# Editing an antibody Fv against an actinomycete alpha-amylase

The starting design was an antibody Fv with no reliably predicted way of sitting on its target, an alpha-amylase from Actinomycetes (possibly a single domain of it). All structures and binding effects here came from computation, not from experiment.

Target: MAGEYTLAASAPAFRPAALPVTVQAARETRQDVELAGGAVLRGTVRAGGGRPVEDARVTLLDAAGNVVDTLTTGGDGTFRFVDLSSGEYTVIAAGYPPVATVLQVAGGGRTERDLQLGHED

Starting design: VH: EVQLVQSGAEVKKPGESLKISCKGSGYTFTDYLIGWVRQMPGKGLEWMGDIRPDNSKITYSEKFKVQVTISADKSISTAYLQWSSLKASDTAMYYCARIVAGKKERLFGYFDYWGQGTLVTVSS VL: DIVMTQTPLSLSVTPGQPASISCRSSQSSPNPFGIILVHWYLQKPGQSPQLLIYKTSLRASGVPDRFSGSGSGTDFTLKISRVEAEDVGVYYCSQDSNNRFTFGQGTKVEIK

Backbone model:
Amino acid sequence: MAGEYTLAASAPAFRPAALPVTVQAARETRQDVELAGGAVLRGTVRAGGGRPVEDARVTLLDAAGNVVDTLTTGGDGTFRFVDLSSGEYTVIAAGYPPVATVLQVAGGGRTERDLQLGHED
Amino acid sequence: EVQLVQSGAEVKKPGESLKISCKGSGYTFTDYLIGWVRQMPGKGLEWMGDIRPDNSKITYSEKFKVQVTISADKSISTAYLQWSSLKASDTAMYYCARIVAGKKERLFGYFDYWGQGTLVTVSS
Amino acid sequence: DIVMTQTPLSLSVTPGQPASISCRSSQSSPNPFGIILVHWYLQKPGQSPQLLIYKTSLRASGVPDRFSGSGSGTDFTLKISRVEAEDVGVYYCSQDSNNRFTFGQGTKVEIK
Repeated sequence: MAGEYTLAASAPAFRPAALPVTVQAARETRQDVELAGGAVLRGTVRAGGGRPVEDARVTLLDAAGNVVDTLTTGGDGTFRFVDLSSGEYTVIAAGYPPVATVLQVAGGGRTERDLQLGHED
Repeated sequence: EVQLVQSGAEVKKPGESLKISCKGSGYTFTDYLIGWVRQMPGKGLEWMGDIRPDNSKITYSEKFKVQVTISADKSISTAYLQWSSLKASDTAMYYCARIVAGKKERLFGYFDYWGQGTLVTVSS
Repeated sequence: DIVMTQTPLSLSVTPGQPASISCRSSQSSPNPFGIILVHWYLQKPGQSPQLLIYKTSLRASGVPDRFSGSGSGTDFTLKISRVEAEDVGVYYCSQDSNNRFTFGQGTKVEIK
């Protein structure tokens, strides 16, 4: 079954990829496929002692102020937004007082930002 | 590239009507709000209201909502500010400005581009 | 309404020296997030206002890095690290955290 084929691969949080491959008769053909992911923004919500905050609500706004996504931090205080377009975002963590930060996300890049909830002092 | 061009200065008498315009260019007009800001002689800036041109949703400042009408014609990328009966106290500079804000909810809006201003003078 | 109070209302600065302008809100924001983001405008003599700082800390396109914004809660600050002659004008802060824009009274910056 020699000939030309199209190899397609997909995975969660990655764009599908397709590329041509040529198969030779009676030989094994190997082809690695790299999947491109959307941009990722991650970080940790911390209280005034630097301790991670579990179950903190984190809201992501785009440059125009539209809500893109909302999630709750895990047991380690982490949050992760995936499959983002490049651009400016605002990240808001709920708290007393709540905090907000604005940042740029590069295309296909990984951005890390820790959010410090306000101090009691 | 982004431009907001306002209609020219106006000299009016009390009781006259007036409609001033703000034409946007260099961007997709329906993607942004247009706001109107008054500056009385020697005074600060006052937001009068704004319009979302894609659905004609208007938000008025409480102070101005019975004094003026805000409108837009998206087919010609133009917003309007209109008085049915001018008073001498309406003498001011009027700016239009493009507002960046959320489409579904207006959150954290700000004015990123401003028109040149329209001076309105109302005197007997 | 959320009242934005600027201090000082007038500031006379020697060229090359720093300047700082405060903007305080009368209350916390009623929006679901409880957040106020403040924007700053400069109106140079005889000109329209122009955006300087947005979302508290971001410089608008073409704004020199001697301008910086900061703040949280109800207290916000604009800083000019070294005032230049072209920085003369009236500075206004604003907010729109409750669907009603309000401006501070303005701070006039002059060179002495």

Residues are numbered sequentially along each chain, not by an antibody scheme. Binder residues are marked heavy or light, and each trial was built on the running best.

## Trial 1: heavy G to L at position 102

Under this CDR-H3 variant, interaction with the target was predicted to be disfavoured. Leucine adds bulk and restricts the backbone, but neither version had a dependable pose, so contacts could not explain the loss. Glycine stayed.

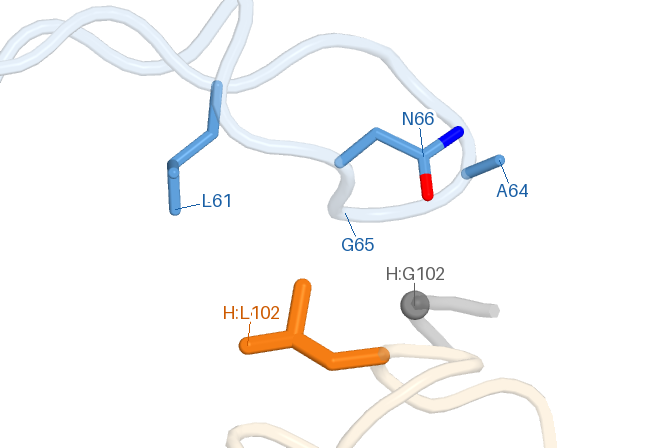
Heavy G to L at position 102, with the old side chain gray, the new one orange, and target L61, A64, G65 and N66 blue. Throughout, dashed lines are the polar contacts of just the one model drawn; the discussion ignores those that don't recur across predictions.

## Trial 2: light P to I at position 32

With isoleucine in place in CDR-L1, predicted binding fell. The pose remained uncertain, leaving no contacts to interpret, and the edit was dropped.

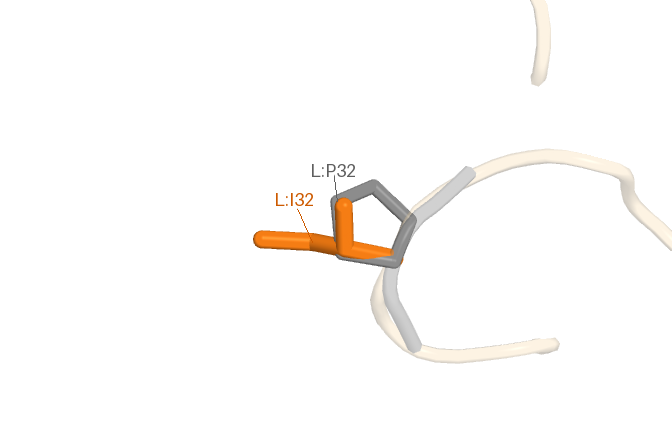
Light P to I at position 32, with no target residue close enough to draw.

## Trial 3: heavy D to E at position 54, heavy G to S at 109, light Y to R at 54

With these edits in place, the binder was predicted to outbind the running best, and all three were carried forward. A credible pose emerged, in which the framework residue light R54 formed a salt bridge with target E88. Neither heavy E54 nor heavy S109 held a steady contact. Pairing a positive side chain with the target's carboxylate was a plausible source of the gain, but no edit was tested alone.

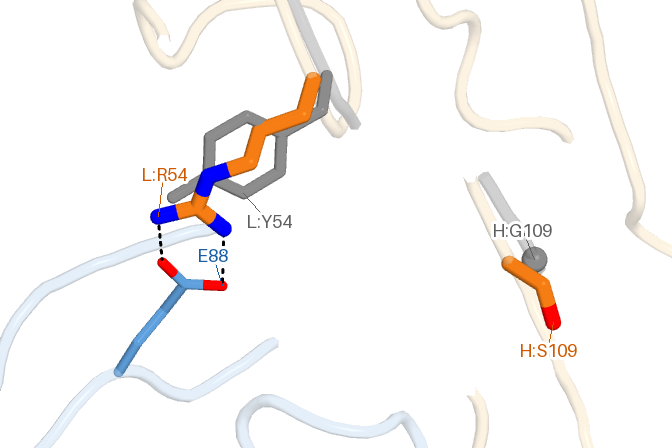
Light Y to R at position 54 and heavy G to S at 109, with target E88.

## Trial 4: light L to R at position 58

Under this CDR-L2 variant, the modelled interaction was essentially unaffected. Light L58 had rested against target E88 and V102, while arginine kept the V102 contact and made a salt bridge to E88. Since light R54 already paired with that glutamate, another positive charge may have had little to add. Leucine stayed.

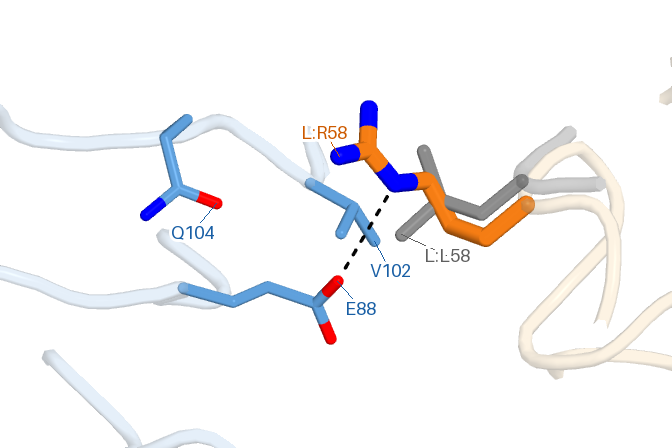
Light L to R at position 58, with target E88, V102 and Q104.

## Trial 5: heavy L to F at position 107

With phenylalanine in place in CDR-H3, predicted binding rose, and the edit was kept. Leucine had grazed target A64 and G65, and the ring also reached V67. These contacts were faint, but a larger nonpolar surface may have covered this target loop better.

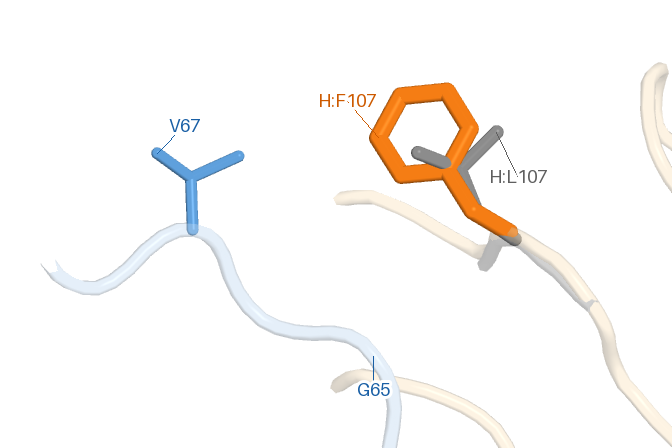
Heavy L to F at position 107, with target G65 and V67.

## Trial 6: heavy E to K at position 105, heavy F to L at 107, light R to Y at 54

With these edits in place, the binder was predicted to fall far short of the running best. Heavy 105 skimmed target G65 with either charge. Heavy L107 brushed target L61 and G65 but no longer reached A64 or V67.

Light Y54 lay against target E88 and hydrogen-bonded to it, replacing the salt bridge with a neutral interaction. Losing both the charge pair and the heavy F107 ring could explain the drop, though the effects could not be separated. None of the edits was kept.

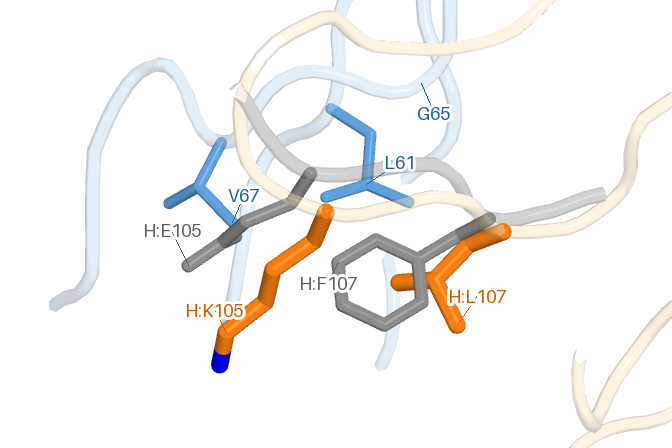
Heavy F to L at position 107 and E to K at 105, with target L61, G65 and V67.

## Trial 7: heavy G to Q at position 102

Under the glutamine variant, interaction was predicted to be strongly disfavoured. Heavy G102 had formed a backbone-to-backbone hydrogen bond with target A64, whereas glutamine only leaned on that residue. Heavy K103 also lost its backbone hydrogen bond to target N66, heavy F108 left target I92, and light F33 left target T59, although light I35 gained contact with I92.

Glycine probably let the two backbones approach closely, which would also fit the earlier result with leucine. It was retained.

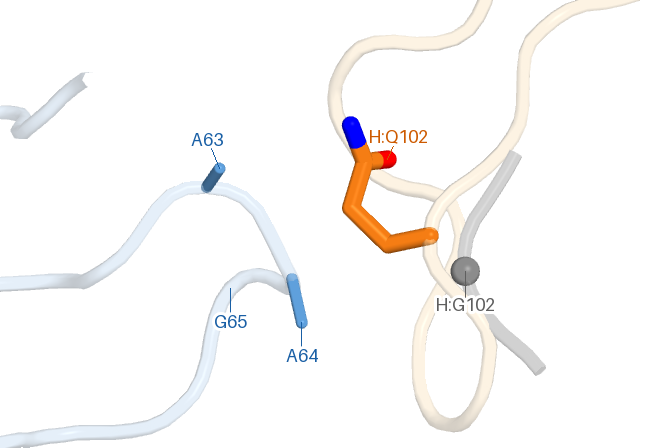
Heavy G to Q at position 102, with the old binder laid onto the new pose beside target A63, A64 and G65.

## Trial 8: heavy A to Y at position 101

With tyrosine in place, computed binding fell. Like alanine, it made only glancing contact with target A64, and light K55 lost its packing against target V102. The ring seemed to disturb the fit without adding useful contact, so alanine stayed.

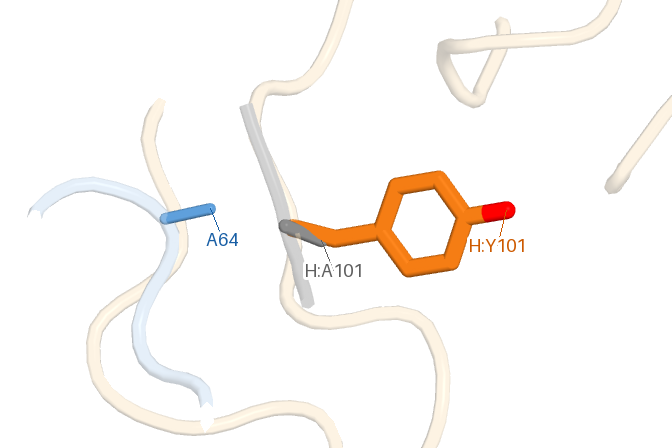
Heavy A to Y at position 101, with target A64.

## Trial 9: light F to I at position 33

With isoleucine in place, the modelled binder appeared to underperform the running best. Light F33 had spanned target T59, L61 and I92, and isoleucine no longer reached L61. Heavy F108 also lost target I92. New packing of heavy V100, F107 and F108 against target A64, V67 and G65, respectively, did not compensate. The broad ring probably suited this largely nonpolar strand surface better than a branched side chain, and it was retained.

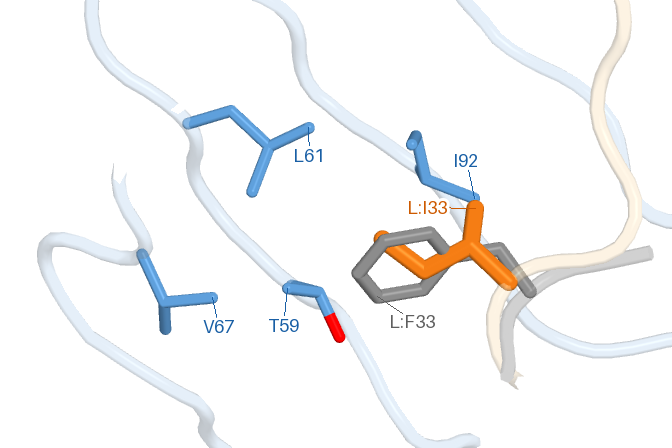
Light F to I at position 33, with target T59, L61, V67 and I92.

## Trial 10: heavy K to E at position 57, heavy F to L at 107, light I to F at 35

Under this variant, the predicted interaction was heavily disfavoured, and the binder could no longer be placed reliably. Beforehand, heavy K57 had no stable contact, heavy F107 skimmed target A64, G65 and V67, and light I35 sat against target P98, V99 and A100. A rigid ring at light 35 may have crowded that patch, but the charge reversal and the change at heavy 107 could also have contributed. All three were discarded.

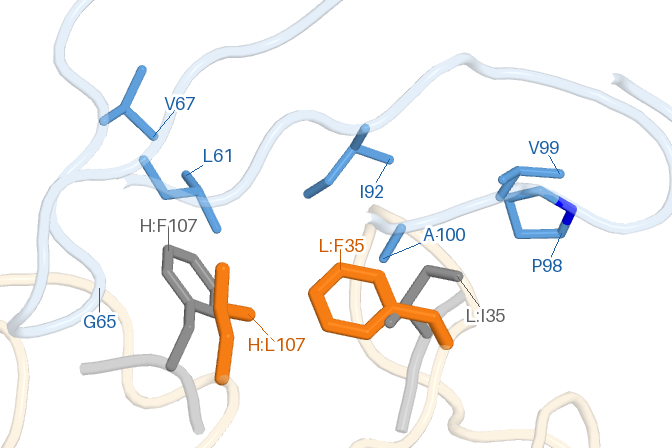
Light I to F at position 35 and heavy F to L at 107, with target L61, G65, V67, I92, P98, V99 and A100.

## Trial 11: heavy K to D at position 57, E to S at 105, F to L at 107

With these edits in place, predicted binding fell. Heavy 57 still had no steady contact, heavy S105 brushed target A64 and N66 as well as G65, and heavy L107 lost touch with target V67. Target I92 exchanged heavy F108 for light I35. The result fitted a preference for phenylalanine at heavy 107 without isolating it, and the running best stood.

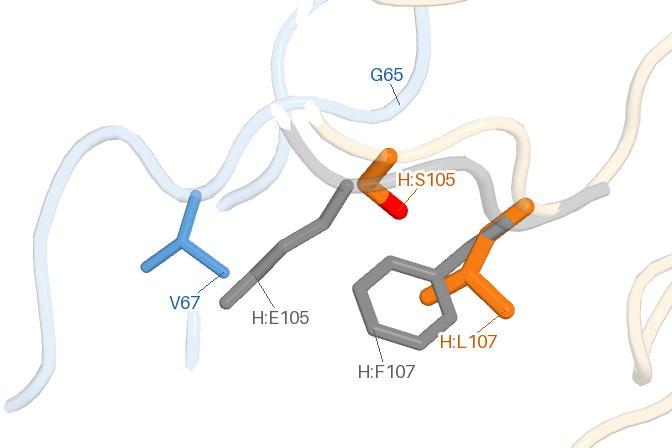
Heavy F to L at position 107 and E to S at 105, with target G65 and V67.

## Trial 12: heavy F to P at position 107, light I to V at 35, light R to Y at 54

With this set in place, the binder was expected to underperform the running best. Heavy P107 only grazed target L61, giving up A64, G65 and V67. The shorter light V35 held target P98 and A100 but lost V99, and light Y54 again traded the salt bridge to target E88 for a hydrogen bond and packing. Any of these edits could have hurt, and none was kept.

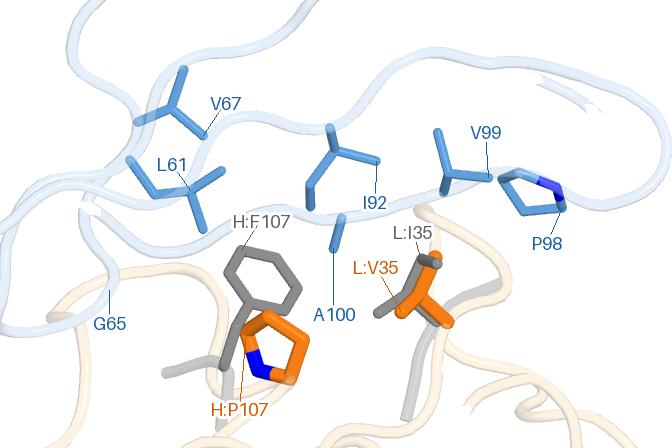
Light I to V at position 35 and heavy F to P at 107, with target L61, G65, V67, I92, P98, V99 and A100.

## Trial 13: light L to F at position 58

Under the phenylalanine variant, the computed interaction was disfavoured. The ring met target E88 and V102 just as leucine had. Elsewhere, heavy V100 gained target A64 while light F33 lost target L61. Since flexible arginine had been tolerated here, the ring's rigid shape may have nudged the binder out of position. Leucine stayed.

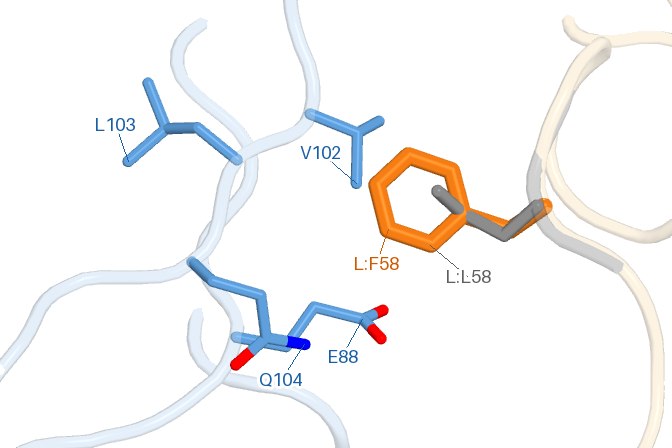
Light L to F at position 58, with target E88, V102, L103 and Q104.

## Trial 14: heavy A to W at position 101

With tryptophan in place, predicted binding fell sharply. Contact with target A64 remained marginal, heavy K103 lost its backbone hydrogen bond to target N66, and heavy F108 came off target I92. Light F33 and I35 picked up target V67 and I92, respectively. As with tyrosine, bulk seemed to unsettle the interface, with the larger ring costing more. The edit was dropped.

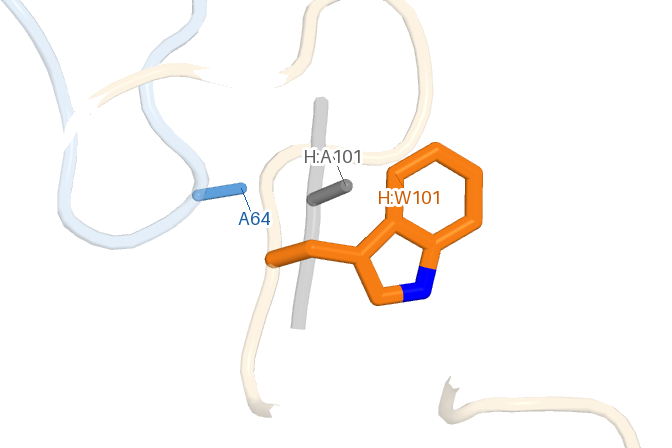
Heavy A to W at position 101, with target A64.

## Trial 15: light P to I at position 32

With isoleucine in place, the binder was predicted to outbind the running best, and the edit was kept. Neither residue touched the target steadily, so direct contacts did not explain the gain. Replacing proline might have relaxed the loop carrying light F33 and I35. The same edit had hurt the starting design, suggesting that its value depended on the edits adopted since.

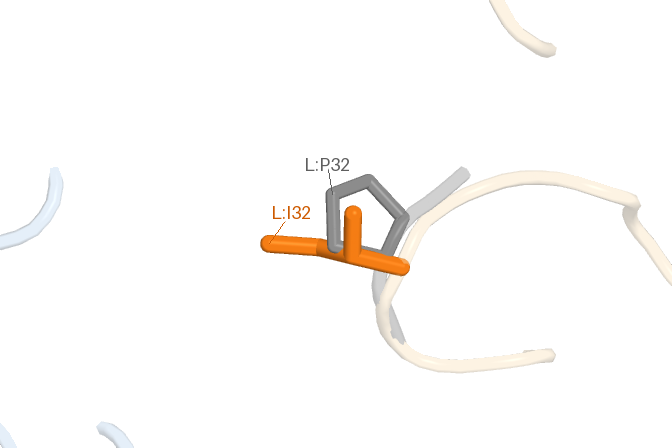
Light P to I at position 32, with no target residue within drawing range.

## Trial 16: heavy A to G at position 101, heavy F to L at 107, light I to V at 36

Under this variant, interaction was predicted to be strongly disfavoured, and no trustworthy pose remained. In the running best, heavy A101 grazed target A64, heavy F107 now packed against target L61 and V67, and light I36 made no lasting contact. Each edit removed side-chain volume, perhaps weakening both packing and loop support, but their shares were unknown. All were discarded.

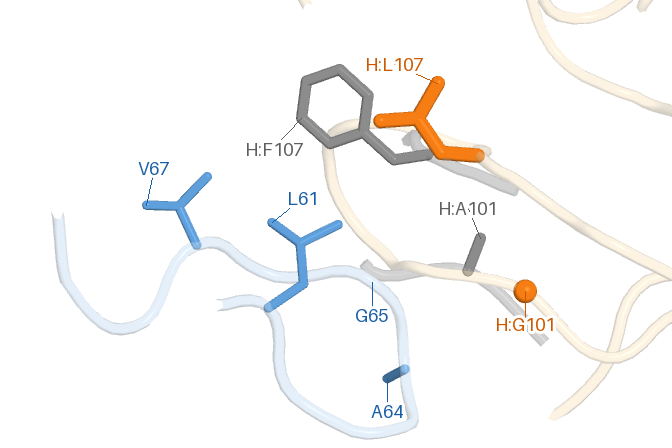
Heavy F to L at position 107 and A to G at 101, with target L61, A64, G65 and V67.

## Trial 17: light D to L at position 96

With leucine in place in CDR-L3, modelled binding rose, and the edit was kept. Neither side chain held a steady target contact, so the interface offered no direct explanation. Exchanging a charge for a nonpolar group may have improved packing within the antibody.

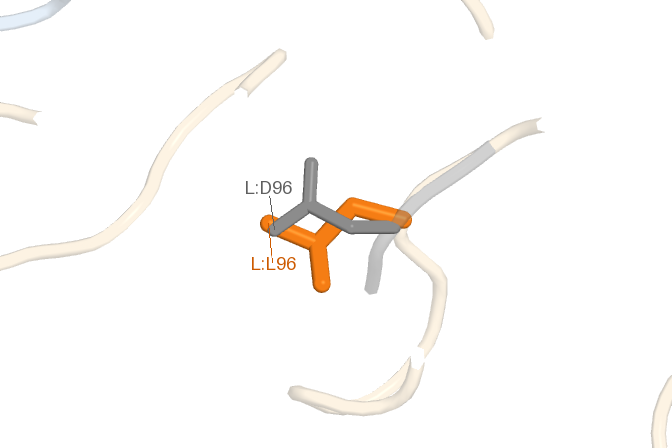
Light D to L at position 96, with no target residue near enough to show.

## The final design

The best design overall came from trial 17 and was predicted to bind far better than the start, with a confidently modelled interface. Its heavy chain carried D to E at position 54, L to F at 107 and G to S at 109. Its light chain carried P to I at position 32, Y to R at 54 and D to L at 96.

Final design: VH: EVQLVQSGAEVKKPGESLKISCKGSGYTFTDYLIGWVRQMPGKGLEWMGDIRPENSKITYSEKFKVQVTISADKSISTAYLQWSSLKASDTAMYYCARIVAGKKERFFSYFDYWGQGTLVTVSS VL: DIVMTQTPLSLSVTPGQPASISCRSSQSSPNIFGIILVHWYLQKPGQSPQLLIRKTSLRASGVPDRFSGSGSGTDFTLKISRVEAEDVGVYYCSQLSNNRFTFGQGTKVEIK

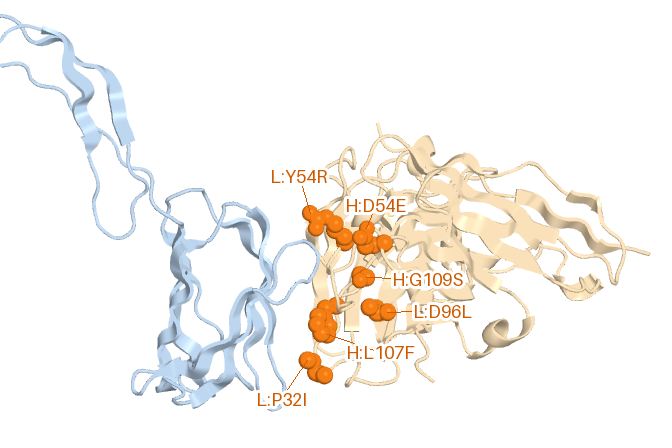
The whole final complex, with the target pale blue, the binder pale orange and side chains that differ from the start as orange spheres.

## What this target wants from a binder

The predictions favoured close backbone contact with the target's A64 to N66 loop. Heavy G102 and K103 supplied the hydrogen bonds, with heavy V100 packed against target A64 and a small alanine at heavy 101.

They also favoured nonpolar cover for the neighbouring surface: aromatic rings at light 33, heavy 107 and heavy 108 over the patch formed by target T59, L61 and I92, and isoleucine at light 35 along target P98 to A100. Positive light R54 and K55 paired with target E88. Light K55 also hydrogen-bonded to the backbone of target A63 and joined light L58 against target V102. Away from direct contact, isoleucine at light 32 and leucine at light 96 helped once this interface was established.

The predictions argued against larger residues at heavy 101 and 102, a ring at light 58, and giving up the rings at light 33 or heavy 107. An extra positive charge beside target E88 brought no clear predicted gain.